The binder covered a largely helical surface of a DUF732 domain-containing protein from Mycobacteriaceae, where exposed tyrosines and a leucine lay among acidic, basic and amide side chains. All structures and binding effects described here were computed, not measured.

Target sequence: MMVKKTWTAVLIASAAALTFATPAHADPDSDFARELHTYGIYGQKDFNAWIGKIACKRLDRGVDVTAQDSAKFVSDQLLRGSSTEQAYQFLGAAMNYYCPDKRVLLTQ

Starting antibody Fv: VH: QVQLVQSGAEVKKPGASVKVSCKASGYTFTSYYIHWVRQAPGQGLEWMGYINPDSGSTKYNEKFKGKATMTSDTSASTAYMELSSLRSDDTAVYYCARSLFFLNYLDYWGQGTTVTVSS VL: DIVMTQSPSTLSASVGDRVTITCKASQSVYSNLAWYQQKPGKAPKLLISDANTLQSGVPSRFSGSGSGTEFTLTISSLQPDDFATYFCQQHLFGLMTFGQGTKLEIK

This is the structural model for those sequences.
Amino acid sequence: MMVKKTWTAVLIASAAALTFATPAHADPDSDFARELHTYGIYGQKDFNAWIGKIACKRLDRGVDVTAQDSAKFVSDQLLRGSSTEQAYQFLGAAMNYYCPDKRVLLTQ
Amino acid sequence: QVQLVQSGAEVKKPGASVKVSCKASGYTFTSYYIHWVRQAPGQGLEWMGYINPDSGSTKYNEKFKGKATMTSDTSASTAYMELSSLRSDDTAVYYCARSLFFLNYLDYWGQGTTVTVSS
Amino acid sequence: DIVMTQSPSTLSASVGDRVTITCKASQSVYSNLAWYQQKPGKAPKLLISDANTLQSGVPSRFSGSGSGTEFTLTISSLQPDDFATYFCQQHLFGLMTFGQGTKLEIK
């Protein structure tokens, strides 16, 4: 005489919480540093951000007039052996994060 | 006037290679990156990578590493892209286009080269 | 990776209509956005750089706006020459990603 089977096993469904990645608040100094790394430009995040902001201020105040003048200022701040390419990449990125209205100078 | 003129259409069998050329004129070739962009039939645009003709340095979209090889010949003002181990899903139009190395948008484009891979 | 999503995928419109195409980025790209026009069998043509900078030779009926994650391309009064496919492209972090495209068709 067979005894009645026990209750069905309770399946504990783990509800995987669908965590949708929300955009983090943009931090332009961190994003600037991240972009510089793709150009092989390393160094202290806060120092590079400070140089980028100075480059923008110099353009705004007319200390540097052309993108070429501004790139020379940037070049003087980069590590020894940095290329002219990297100086312009730094400048273009800095303008994007700190003075986007100045980017038109890069096509002149 | 700026012009990028690409080599003609290619028909290849699976497993073959193809080398597409992009001849530049009307500007200083070494002052601009040359990018390669793919468009499969009826599909959108897909960035493959670029070459700096001045240094020969390259950057590839990870999807195309090992598939595409980008080179240039500054004396001929010509960029090249070689696709290896062709498969049928490599059938596409391949464009070259230029950018300033600090402005990452593509102001002039070649006419495109159709590569057809079929048995 | 930064994903660029355009809407709508297809848009039917008449000559003279005001047309708006949108482009959404999966994260802020600041003002690093370009718009291209492509006609069948032809290479893309740059229309707008840096979100709102109209390229030389592009008619003034074209305009771009937006920053961060949402961008629009507007054609103020559609002309027959404007029926084409439109792509947005971001260039943050030295990489390029295109939207999937918006086909603008004659009604």

Numbering is sequential along each chain; antibody residues carry VH or VL, and unprefixed residues belong to the target. Initially, VH F101, VH F102 and VH L103 of CDR-H3 lay across E85, Y88 and L106. VL Y30 met P28, D31 and Y97, VL F93 rested against D31, R34 and E35, and VL D50 formed a salt bridge with R103. Each design was made from and compared with the reference, the best design up to that point.

## Design 1: VH 101 and 106, VL 93

VH F101L/L106F with VL F93N was predicted to diminish binding greatly. The replacements removed the rings lying against E85 and Y88 and against D31, R34 and E35, while enlarging VH 106, which had no steady target contact. No reliable pose emerged, and the three effects could not be separated.

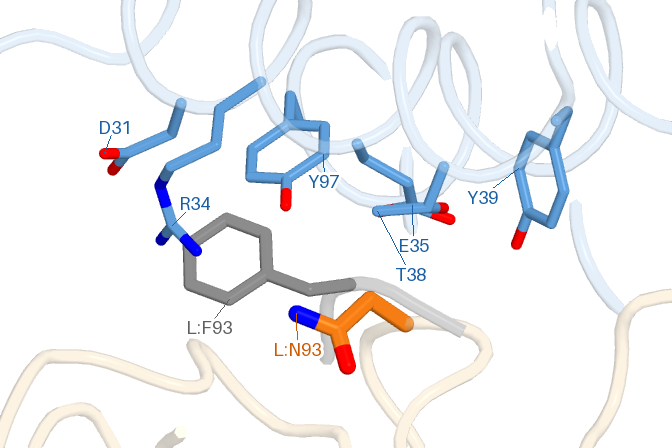
VL F93N near D31, R34 and E35, with the old side chain gray, the new one orange and target residues blue. Dashes in these pictures mark polar contacts in a single prediction; some don't hold up in repeat predictions, and the text doesn't count them.

## Design 2: VH 101, VL 93 and 94

VH F101H with VL F93W/G94V scored far below the reference. Both phenylalanine sites stayed aromatic, yet the Fv could not be placed with confidence. Ring shape may have mattered, or valine may have crowded CDR-L3 where glycine had only grazed E35, T38 and Y39.

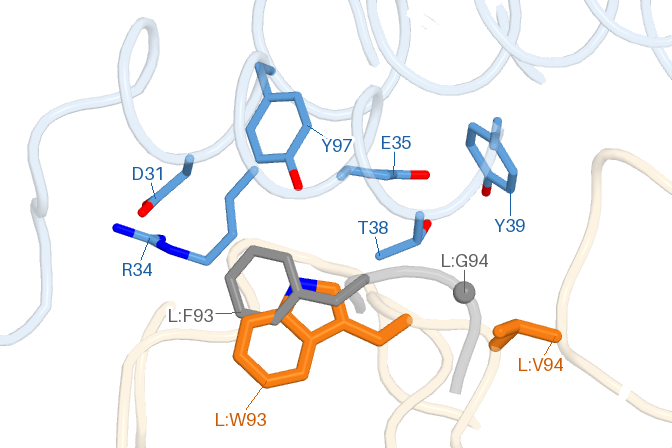
VL F93W/G94V beside D31, R34, E35, T38 and Y39.

## Design 3: VH 101, VL 28 and 91

Predicted affinity increased with VH F101Y and VL S28L/H91E, and this design became the reference. VH Y101 kept the contacts with E85 and Y88 and added packing and a backbone hydrogen bond with Q89. VL 28 still only brushed A26, and VL 91 lost its marginal contact with R103.

Elsewhere, VH N104 gained a hydrogen bond to R103 and VL F93 a backbone hydrogen bond with E35, while VH D54 approached the like-charged E85. Packing of VH Y33 against E85 and VL L92 against Y97 was lost, as was the hydrogen bond from VL N32 to N96. The fuller engagement of Q89 plausibly helped, but no replacement was isolated.

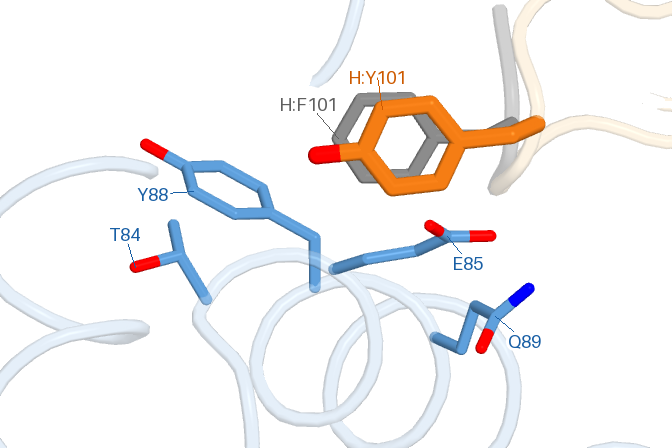
VH F101Y with T84, E85, Y88 and Q89.

## Design 4: VH 103

VH L103Y was predicted to be neutral and was not carried forward. Leucine had rested against target L106, and tyrosine also reached R103 and T107. This site apparently had room for a larger side chain, but covering more surface brought no evident advantage.

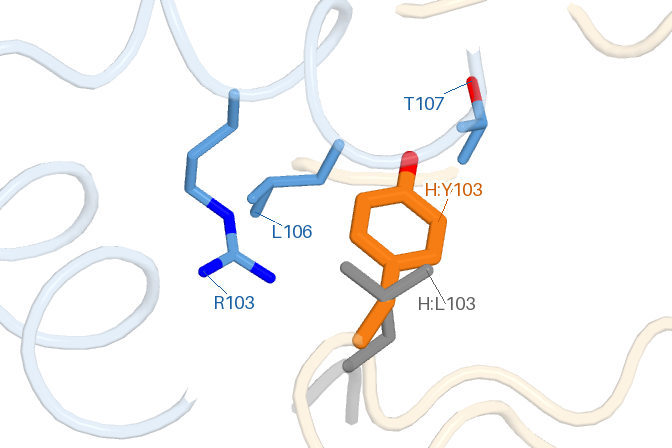
VH L103Y beside target R103, L106 and T107.

## Design 5: VH 101 and 102

VH Y101D/F102M was predicted to be strongly deleterious. The two rings had together covered E85, Y88, Q89 and L106, and without them no dependable pose was found. Lost aromatic packing and a carboxylate introduced near E85 were both plausible causes.

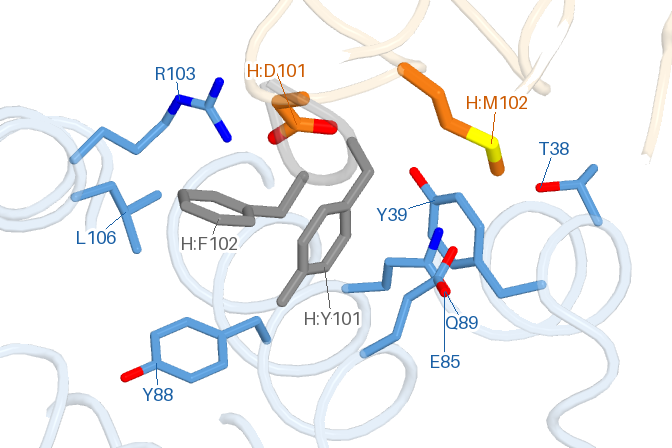
VH Y101D/F102M, laid onto the reference pose, near E85, Y88, Q89 and L106.

## Design 6: VL 93

On its own, VL F93N sharply decreased predicted affinity. Phenylalanine had lain against D31, R34 and E35, whereas asparagine left the binding mode unresolved. Charged residues carry methylene groups that can support a broad ring, and a small polar amide probably could not use that surface.

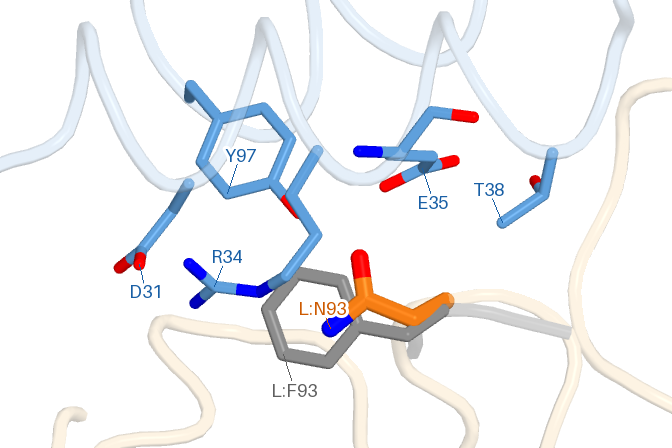
VL F93N against the helix bearing D31, R34, E35 and T38.

## Design 7: VL 92

VL L92H scored far below the reference. Leucine had made only glancing contact with E35, N96 and Y97, yet histidine left no credible pose. Those contacts did not explain so large an effect; a rigid, polar ring may have disturbed CDR-L3 next to VL F93.

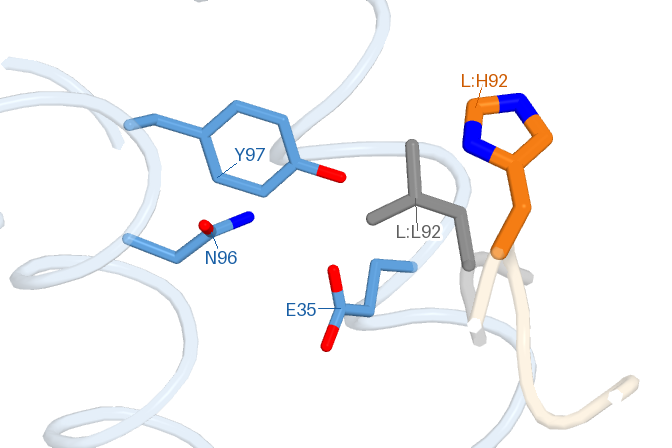
VL L92H near E35, N96 and Y97.

## Design 8: VH 101

VH Y101K was predicted to diminish binding. Lysine merely skimmed E85 and Q89, giving up tyrosine's packing against Y88 and the backbone hydrogen bond with Q89, and VH F102 also lost its packing against Q89. A charge complementary to E85 appeared to be a poor substitute for a ring.

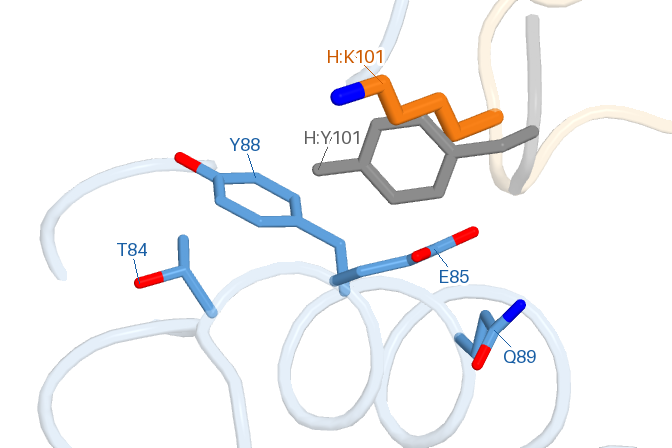
VH Y101K with E85, Y88 and Q89.

## Design 9: VH 101, VL 31

Predicted affinity decreased steeply with VH Y101H and VL S31L. The pose shifted: VH 101 left E85, Y88 and Q89 for Y98, and VL 31 moved from the fringe of N96 and P100 to that of K57 and V63. VH N104 lost its hydrogen bond to R103, and VL F93 its packing against E35. Neither replacement could be blamed individually.

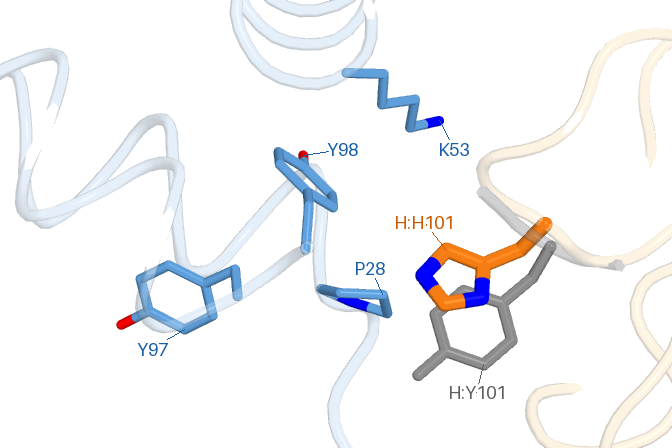
VH Y101H near Y97 and Y98, with the old binder laid onto the new pose.

## Design 10: VL 28

VL L28N was predicted to be beneficial and was carried into the new reference. Leucine in this CDR-L1 position had scarcely reached A26, and asparagine made no persistent contact, so the contacts did not explain the gain. A polar side chain may simply have suited an exposed site.

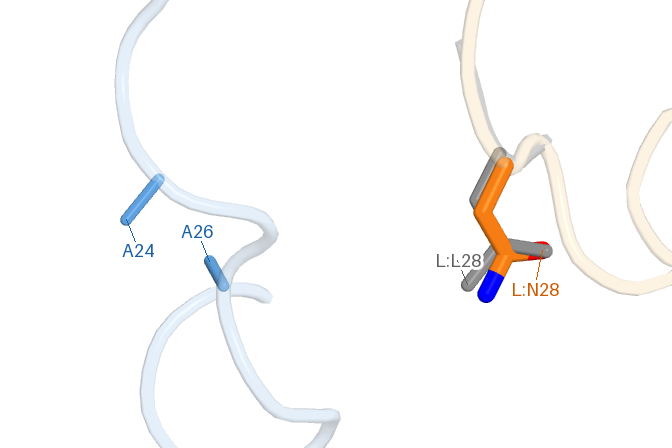
VL L28N near A24 and A26.

## Design 11: VH 102 and 104, VL 93

Combining VH F102T/N104H with VL F93L was predicted to be highly deleterious. It removed one ring from Y88, Q89 and L106 and another from D31, R34 and E35, and replaced a hydrogen-bond partner of R103. Any of these changes could have contributed to the absence of a reliable pose.

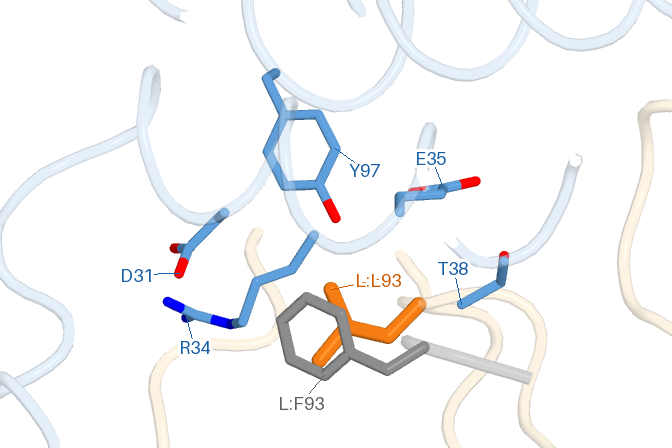
VL F93L beside D31, R34 and E35.

## Design 12: VL 91

The reversion VL E91H scored below the reference. Histidine lightly touched R103, whereas glutamate had lacked a steady partner. VH N104 switched its hydrogen bond from R103 to Y39, and VH Y33 gained packing and a hydrogen bond with E85. These mixed changes offered no clear explanation for the loss.

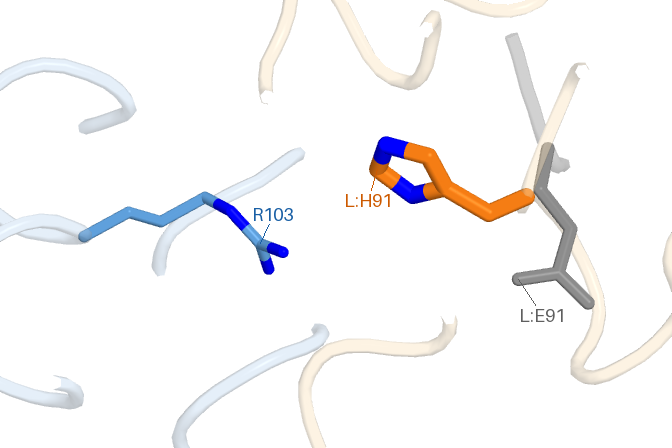
VL E91H and target R103.

## Design 13: VL 93

VL F93K was predicted to diminish binding severely. Although the acidic D31 and E35 might seem to invite lysine, no convincing pose remained. A flexible cation probably could not reproduce the ring's flat packing, and R34 may have repelled it.

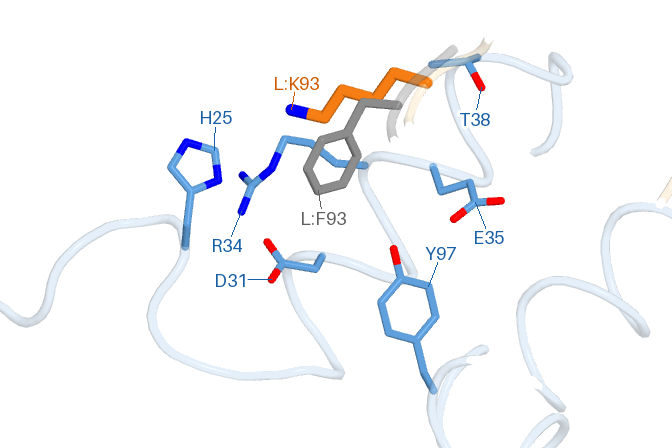
VL F93K among D31, R34, E35 and T38.

## Design 14: VH 54, VL 31 and 93

VH D54Y with VL S31N/F93V scored far below the reference. It removed a like charge near E85 from CDR-H2, but also replaced the serine now resting against P100 and the ring against D31, R34 and E35. The pose became uncertain. Designs 6 and 13 made the lost ring the likeliest cause.

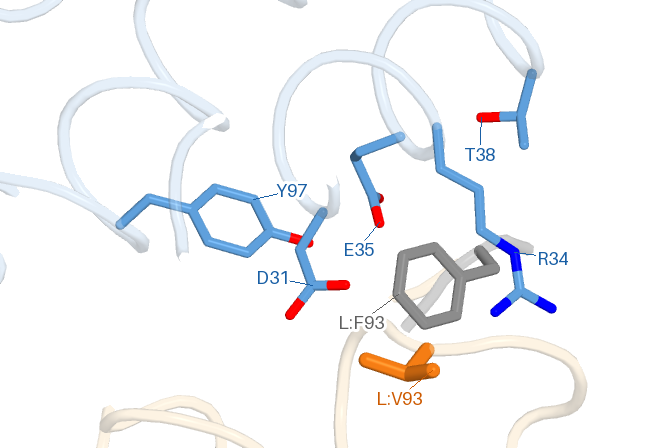
VL F93V, laid onto the reference pose, near D31, R34 and E35.

## Design 15: VH 101, VL 94

A large decrease in predicted affinity followed VH Y101F with VL G94A. Tyrosine had engaged E85, Y88 and Q89, and glycine had just reached T38; the variant had no trustworthy pose. Because the starting design had accommodated VH F101, suspicion fell on alanine restricting the CDR-L3 backbone, though this was not tested alone.

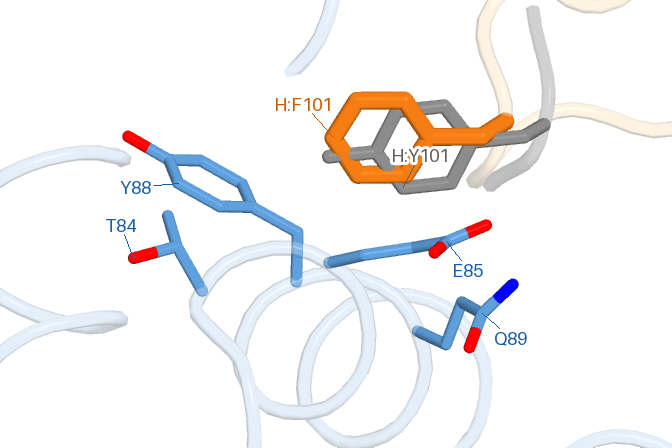
VH Y101F with T84, E85, Y88 and Q89.

## Design 16: VH 101 and 104, VL 92

VH Y101F/N104D with VL L92H was predicted to be strongly deleterious. Aspartate might have turned the hydrogen bond with R103 into a salt bridge, but no pose was secure enough to tell. VL L92H alone had already been damaging, so little could be inferred about the VH replacements.

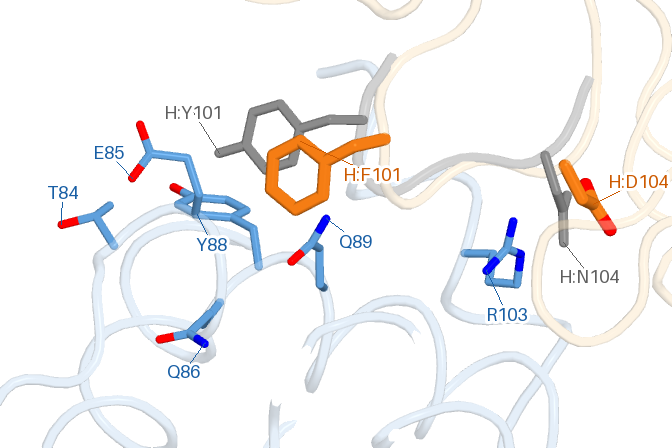
VH Y101F/N104D, laid onto the reference pose, with E85, Y88, Q89 and R103.

## Design 17: VL 91 and 92

VL E91H/L92M was predicted to boost binding, and the design became the reference. Methionine packed against Y97, which leucine had only grazed, while VL H91 came within faint reach of E35 and Y39. VL N32 regained its hydrogen bond to N96, and VH N104 lost its bond to R103. Since VL E91H alone had been deleterious, the gain pointed to methionine, whose flexible, unbranched chain probably fitted the tyrosine ring better.

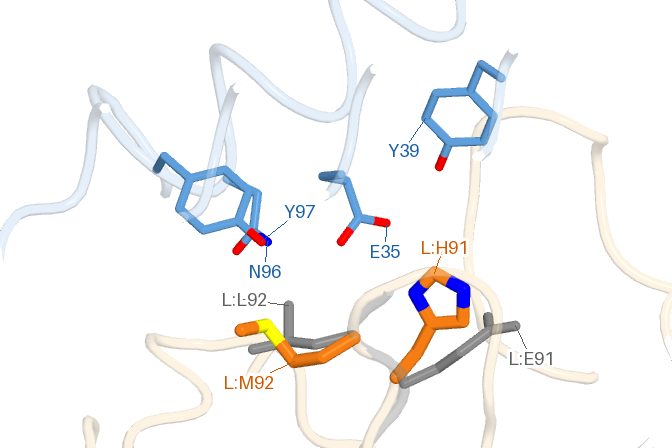
VL E91H/L92M with E35, Y39, N96 and Y97.

## Design 18: VL 30

With VL Y30R, predicted affinity decreased greatly. Arginine kept contact with Y97 but lost tyrosine's packing against P28 and D31 and its hydrogen bond to D31. A ring bearing a hydroxyl apparently suited this CDR-L1 site better than a charge opposite to that of D31.

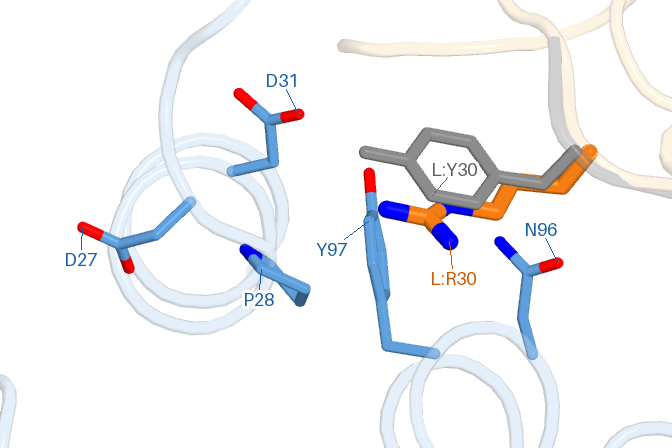
VL Y30R beside P28, D31 and Y97.

## What the predictions favored

Design 17 was the best overall and scored far above the start, from which it differed by VH F101Y and VL S28N/L92M.

Final Fv: VH: QVQLVQSGAEVKKPGASVKVSCKASGYTFTSYYIHWVRQAPGQGLEWMGYINPDSGSTKYNEKFKGKATMTSDTSASTAYMELSSLRSDDTAVYYCARSLYFLNYLDYWGQGTTVTVSS VL: DIVMTQSPSTLSASVGDRVTITCKASQNVYSNLAWYQQKPGKAPKLLISDANTLQSGVPSRFSGSGSGTEFTLTISSLQPDDFATYFCQQHMFGLMTFGQGTKLEIK

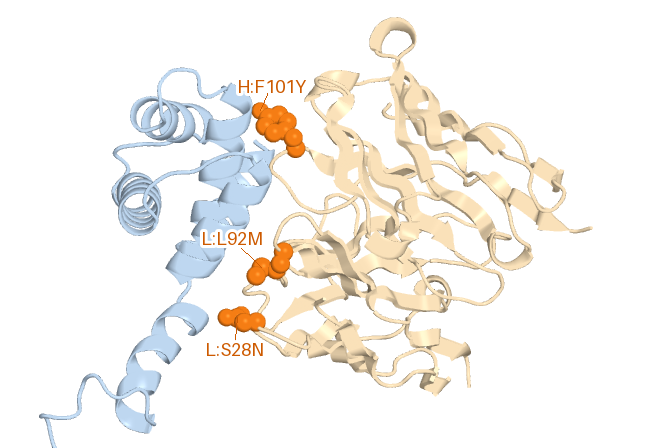
The final complex, with the target pale blue, the binder pale orange and the side chains that differ from the start as orange spheres.

The predictions favored aromatic packing on two patches. On one, VH Y101 and VH F102 covered E85, Y88, Q89 and L106, with either leucine or tyrosine accepted at VH 103. On the other, VL Y30 and VL F93 covered P28, D31, R34 and Y97, supported by a flexible, nonpolar methionine at VL 92. Asparagine was preferred to leucine at the peripheral VL 28. Polar links from VH Y33 to Q89, VL N32 to N96 and VL D50 to R103 completed the modelled interface, although these residues were never varied.

The predictions disfavored trading the rings at VH 101, VL 30 or VL 93 for positive charges, even beside acidic target residues, and likewise disfavored asparagine at VL 93 and histidine at VL 92. Keeping VH F102 and VL G94 also appeared prudent, though that evidence came only from combined replacements.